# Shaping a nanobody against a Paenibacillus acyltransferase

The target is an acyltransferase from Paenibacillus, or possibly one domain of it. The site considered here combines a helical segment, strands and neighbouring loops.

Target sequence: MTAKWKRKIAGSIKRFLDYYTKDQTMDDKIAKLRKSGMTIGSNVFIYDSMFDAVYPWLITIGNHCTLTRTEILTHDDSLVLINGRRYVAPVNIGDYVFIGRGSIIMPGVTIGSRVIVGSGSIVTKDVADGSVVAGNPAKVIGTVDDVVRKREAGNQLIPYRMKSNLVENDEDEAIAMFVRSWKESNYKSWDLKAN

Starting nanobody, 118 residues: QVQLQESGGGLVQPGGSLRLSCAASGSISSIITMGWYRQVPGKERELVATINIKGFTNFADSARGRFTISRGNAKNTVYLQMNNLKPEDTAVYYCWSKSLGPDGYQTWGQGTQVTVSS

Folding the sequences together gives this model.
């Protein structure tokens, strides 16, 4: 069996195992990441993200964080062909951090607490507490408090809890109210007269 | 290799305070993070607080607002100041370090008992 065929068979086995063993809960996903060496706090949600497979123990994530299709890197080989050396540096993320889809966190970055990283951002430098950053390279564009005020002023927020129990004003009712309001705003002059 | 030595544990009444100290020796220049875990018999060790070489700190929710973590001037000592202690804080507290090395190894101290009891 040639090396090509071994890799092809291994690839097929991997796809099959991934389908049947894909983590069904966030708790299982987080447990696997901790076993790989990452330090991860409580109430963390990680969706379709990739972490540096070589040095996962250099990654620390605090509490109450959400990572969406995020890449976290802890090493950089850009100088290897020049001087035979690899850059290796830890990544630290605080509490109440949201990282938007498609963002990359570069080696050596410390992200504080109460931070929003906008989608598609390349974070190359430390991010102070309370900041909203975006872009490539990511730059401070505001504060979390400002985003909260803006969304509240626009009446764009509904109640939601990541694993919360349903309550009297539960998520289903809030969603129904939001959908109705959104339809009213977006169906302006559309005339659907019956006759 | 890194070696860690804890001190400062003991018995305290609810509402009281304790300060834990951890001194690192050996290959201390490779340490990137130090901190504290605690363990109640029959349970897994849980994170309490960490501090990295840049001074950035992480805390468990149960510790936030009551505990502080700091490094000494020589940067080979870490202190955990525990205020407003509760019976639920009773545990063995372990100093912990994470090092930048080929294996990315972790080091644990031997533990110091903290007991919060009236």
């Amino acid at each position: 069996m040639t090396a090509k065929w071994k890799r092809k068979i291994a690839g097929s086995i991997k796809r099959f195992l991934d389908y049947y063993t894909k983590d069904q809960t966030m708790d299982d996903k987080i447990a696997k990441l901790r076993k790989s060496g990452m330090t991860i706090g409580s109430n963390v949600f990680i969706y379709d993200s990739m972490f540096d497979a070589v040095y996962p123990w250099l990654i620390t994530i605090g509490n109450h964080c959400t990572l969406t299709r995020t890449e976290i890197l802890t090493h950089d080989d850009s100088l290897v062909l020049i001087n035979g050396r690899r850059y290796v540096a830890p990544v630290n993320i605080g509490d109440y951090v949201f990282i938007g889809r498609g963002s990359i966190i570069m080696p050596g970055v410390t992200i504080g607490s109460r931070v929003i990283v906008g989608s598609g951002s390349i974070v190359t430098k430390d991010v102070a507490d309370g900041s909203v950053v975006a872009g490539n390279p990511a730059k401070v564009i505001g504060t979390v408090d400002d985003v909260v005020r803006k969304r509240e002023a626009g009446n764009q927020l509904i109640p939601y809890r990541m694993k919360s129990n349903l309550v009297e004003n539960d998520e289903d009712e809030a969603i129904a109210m939001f959908v109705r309001s959104w339809k009213e705003s977006n169906y302006k002059s559309w005339d659907l007269k019956a006759n | 290799q890194v070696q860690l030595q804890e001190s400062g544990g003991g018995l305290v009444q609810p509402g009281g305070s304790l300060r834990l100290s951890c001194a690192a020796s050996g290959s201390i220049s490779s340490i990137i993070t130090m901190g504290w875990y605690r363990q109640v018999p029959g349970k897994e060790r849980e994170l309490v607080a960490t501090i990295n070489i840049k001074g950035f700190t992480n805390f468990a929710d149960s510790a936030r607002g009551r505990f502080t973590i700091s490094r000494g001037n020589a940067k080979n000592t870490v202190y955990l100041q525990m205020n407003n202690l509760k019976p639920e804080d009773t545990a063995v507290y372990y100093c912990w370090s994470k090092s930048l090395g080929p294996d990315g190894y972790q080091t644990w101290g031997q533990g110091t008992q903290v007991t919060v009891s009236s």

All structures and binding effects here are predicted by computation, not measured. Numbering runs sequentially along each chain, without an antibody scheme. Each mutant is made from and compared with the template, the best design so far.

## 1. N58E

At first pass, N58E is predicted to hurt binding. It adds a negative charge to CDR2, the nanobody's second binding loop. Neither the starting design nor the mutant can be placed reliably on the target, so contacts cannot explain the loss.

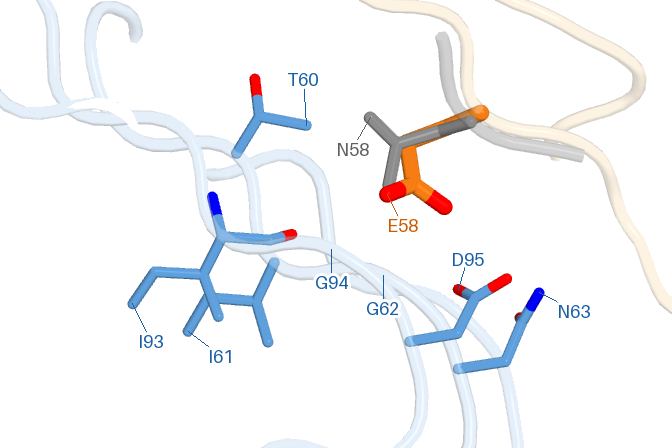
N58E near target Thr60, Gly94 and Asp95, with the old side chain gray, the new one orange and target residues blue. The close-ups each come from a single predicted structure, whose polar contacts are dashed; the discussion ignores those that don't recur across predictions.

## 2. I32H and K54R

The computed consequence of I32H with K54R is a loss in binding. CDR1 gains a polar ring and CDR2 a larger positive group, but the complex remains too uncertain to interpret.

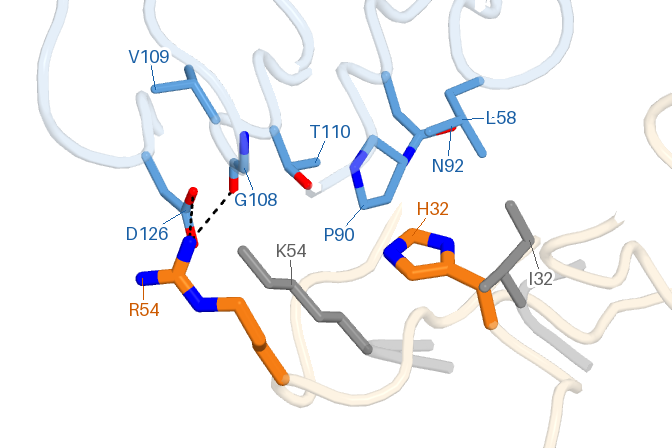
I32H and K54R with target Leu58, Pro90 and Asp126.

## 3. F56A

Once F56A is made, the nanobody is predicted to bind far more tightly. A well-defined complex appears, with Ala56 in CDR2 resting against target Asn92. The phenyl ring may have obstructed this close approach. This mutant becomes the template.

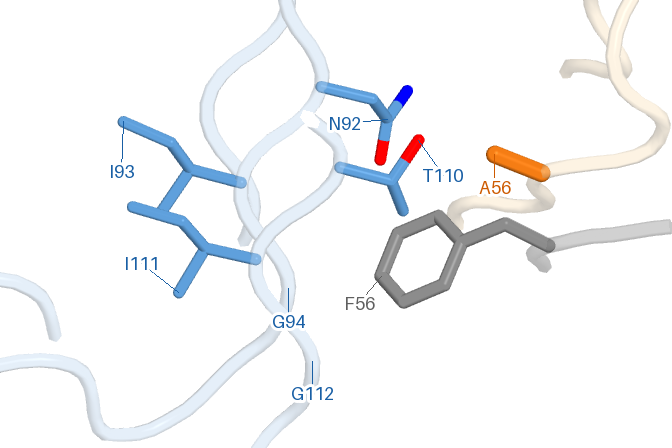
F56A beside target Asn92 and Thr110.

## 4. L100F and G104A

Predicted binding after L100F and G104A, both in CDR3, is sharply reduced. Phe100 keeps leucine's contact with target Leu58 and adds Val88, while Ala104 loses glycine's faint touch on target Trp57. Elsewhere, binder Asp61 loses its hydrogen bond to target Asn63. Extra local contact need not improve a whole interface, though neither substitution can be blamed alone.

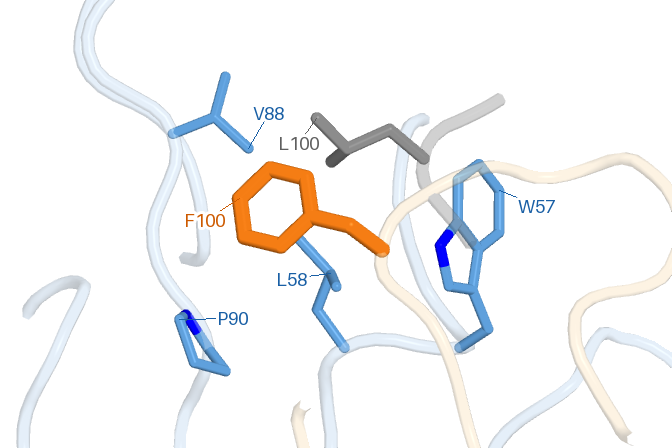
L100F with target Trp57, Leu58 and Val88.

## 5. K54T and A56S

With K54T and A56S in CDR2, the modelled hold is far weaker, and the placement becomes uncertain. In the template, Ala56 meets target Asn92, while Lys54 forms a salt bridge with target Asp126 and hydrogen bonds to Thr110 and the Gly108 backbone. Threonine lacks lysine's reach and charge, a plausible cause, although the serine may contribute.

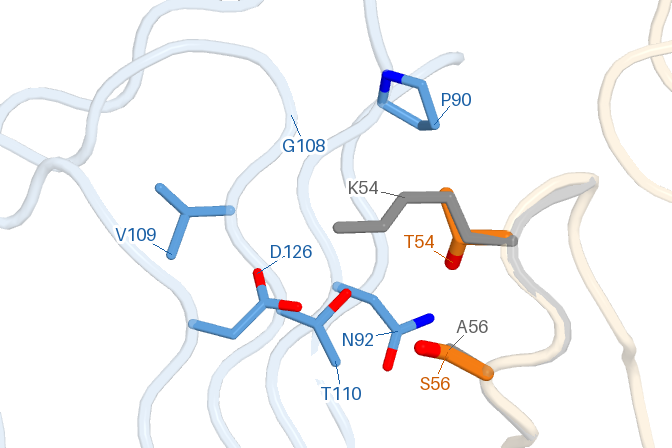
K54T and A56S laid onto the template's pose, near target Asn92, Gly108, Thr110 and Asp126.

## 6. N58L

When it comes to N58L, predicted binding gets much worse. Binder Asn58 lies against target Thr60 and hydrogen-bonds to Asn92 and the Ile93 backbone. Leucine is similar in size but cannot make those bonds, which may be why no dependable complex emerges.

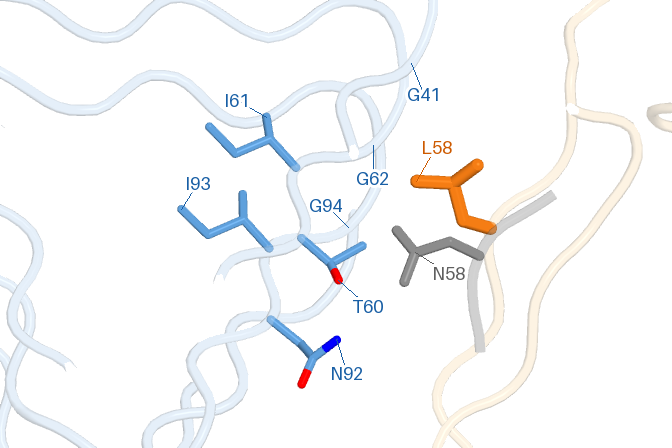
N58L with target Thr60, Asn92 and Ile93.

## 7. I32T and T57S

I32T with T57S seems, by prediction, to hurt binding badly. The template's Ile32, in CDR1, nestles against target Leu58 and Pro90, whereas its Thr57, in CDR2, only grazes Asn92. The mutant has no trustworthy placement. Lost hydrophobic packing at position 32 is a likely but unisolated cause.

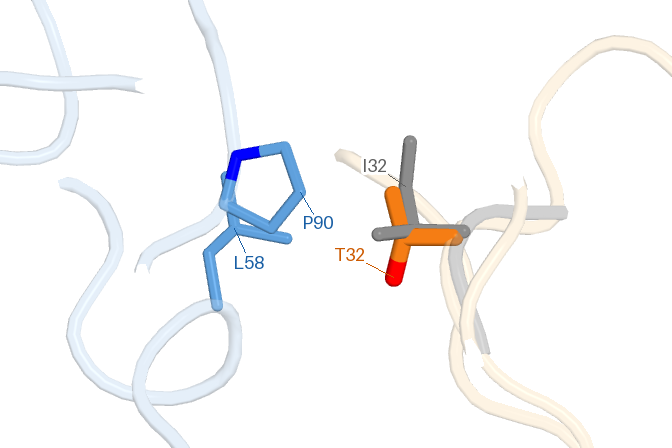
I32T laid onto the template's pose, beside target Leu58 and Pro90.

## 8. L100D

For complex formation, L100D means a large predicted loss. Binder Leu100 sits against target Leu58, and with aspartate no clear binding arrangement remains. Putting a charge against that nonpolar side chain is probably costly.

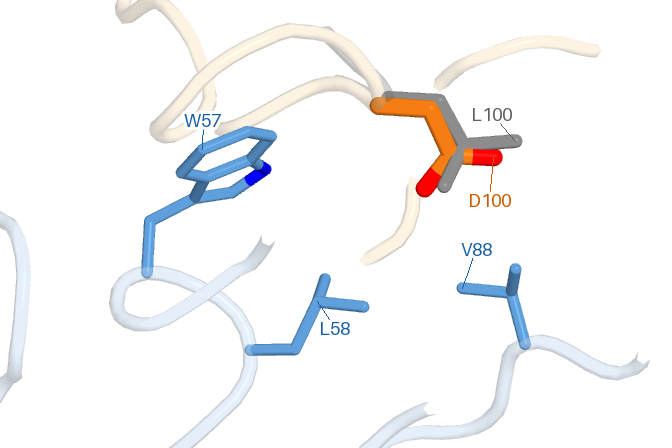
L100D laid onto the template's pose, near target Trp57, Leu58 and Val88.

## 9. I32F

With I32F in place, the nanobody is expected to bind far more loosely. Phenylalanine still contacts target Leu58 and Pro90, but binder Lys54 loses its hydrogen bond to target Thr110. The larger ring may shift the fit, suggesting that shape matters here alongside hydrophobicity.

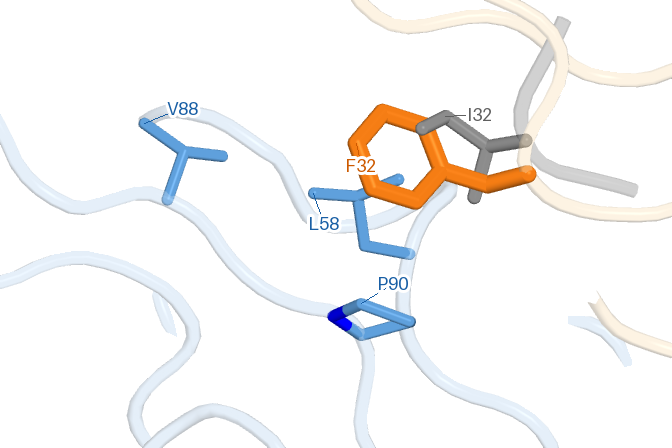
I32F with target Leu58, Val88 and Pro90.

## 10. F59S

Computed binding after F59S is about unchanged. This CDR2 position hydrogen-bonds to target Asn63 through its backbone, which serine supplies just as phenylalanine does. The template keeps Phe59.

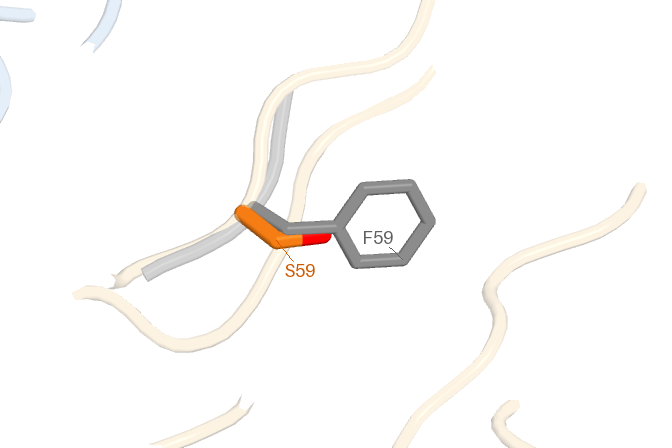
F59S, with no target residue close enough to draw.

## 11. N52G

In the N52G mutant, the predicted hold is much weaker. Asn52 in CDR2 only brushes target Pro90 and Asn92, so its contacts hardly explain why the complex becomes uncertain. Glycine may make the loop too flexible.

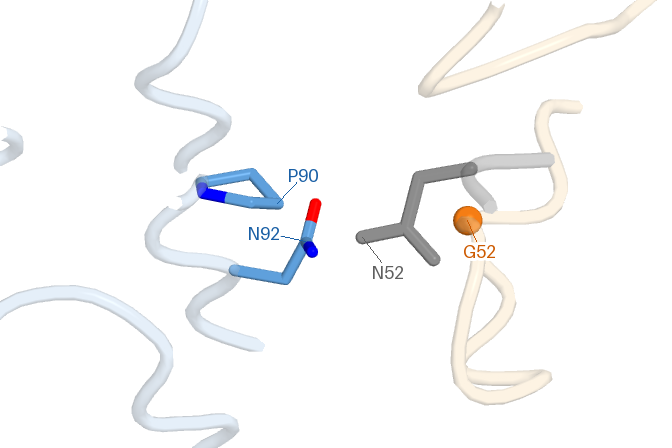
N52G beside target Pro90 and Asn92.

## 12. T33N and N58I

With T33N and N58I, modelled binding gets better. In CDR1, Thr33 has no lasting contact, whereas Asn33 hydrogen-bonds to target Asn92. Ile58 gives up asparagine's contacts, including its bond to Asn92, and settles against target Gly62, Gly94 and Asp95.

Nearby, binder Asn52 now lies against target Asn92 and takes over the Thr110 hydrogen bond from binder Lys54, which packs against target Asp126. Binder Ala56 loses its contact with target Asn92, and binder Asp61 its bond to target Ser42.

Asn33 may compensate for a bond that N58L left unreplaced, or isoleucine may simply fit better than leucine. Neither substitution is tested alone, and both enter the template.

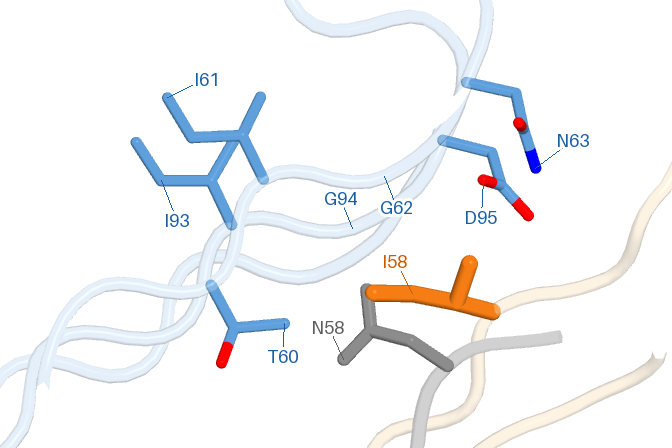
N58I with target Gly62, Gly94 and Asp95.

## 13. G101V

G101V is predicted to help binding. Gly101 in CDR3 makes no persistent contact, and valine only skims target Trp57. Its neighbours gain more: the Ser99 and Leu100 backbones hydrogen-bond to that tryptophan, and Pro102 rests against it. Valine perhaps restricts the loop to a useful shape. It joins the template.

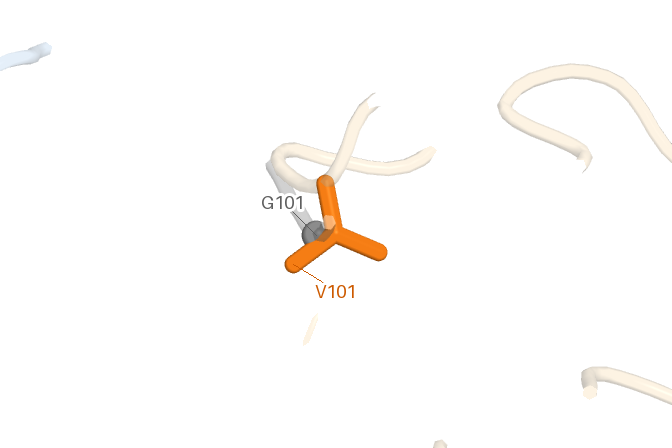
G101V, with no target residue near enough to show.

## 14. I58Y

The computed consequence of I58Y is a large loss in binding. Tyrosine contacts target Ile93 and Gly94, giving up isoleucine's packing with Gly62 and Asp95. The long aromatic side chain probably fits poorly against these glycine-containing loops.

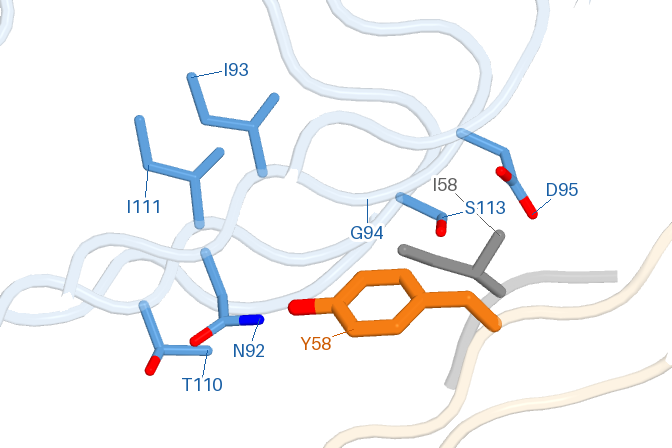
I58Y near target Ile93, Gly94 and Asp95.

## 15. S99G and Y105L

Once S99G and Y105L are made in CDR3, the nanobody is predicted to bind more loosely. Position 99 loses its backbone hydrogen bond to target Trp57 and only grazes it and Leu58. Leu105 still meets Trp57, as tyrosine does. A looser backbone, the missing aromatic ring or both could be responsible.

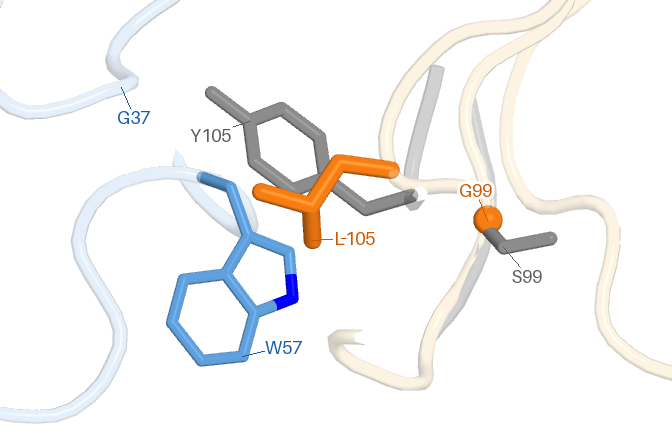
S99G and Y105L with target Gly37 and Trp57.

## What this target wants

The best design carries T33N, F56A, N58I and G101V. Its interface is confidently modelled, and its predicted binding is far better than that of the start.

Final sequence: QVQLQESGGGLVQPGGSLRLSCAASGSISSIINMGWYRQVPGKERELVATINIKGATIFADSARGRFTISRGNAKNTVYLQMNNLKPEDTAVYYCWSKSLVPDGYQTWGQGTQVTVSS

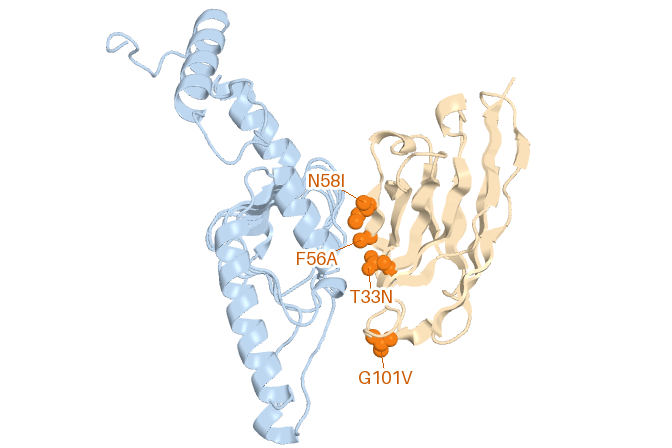
The final complex, with the target pale blue, the binder pale orange and side chains that differ from the start as orange spheres.

The predictions favor medium-sized aliphatic side chains around target Leu58 and Pro90, supplied by binder Ile32 and Leu100. Target Trp57 anchors CDR3 through binder Lys98, Pro102, Tyr105 and the backbone at 99 and 100, apparently supported by Val101.

Across the strands and loops, they favor asparagines at binder positions 33 and 52, which hydrogen-bond to target Thr60, Asn92 and Thr110, and a long, positive Lys54 facing target Asp126. Binder position 56 does best with a small alanine, and 58 with isoleucine when accompanied by Asn33. Position 59 works through its backbone and tolerates serine. Framework Asp61 and Arg64, never varied, add polar contacts with target His64 and Asp95.

The predictions argue against aromatic bulk at binder positions 32, 56 and 58, negative charge at 58 or 100, and glycine at 52 or 101, where loop shape may matter more than direct contact.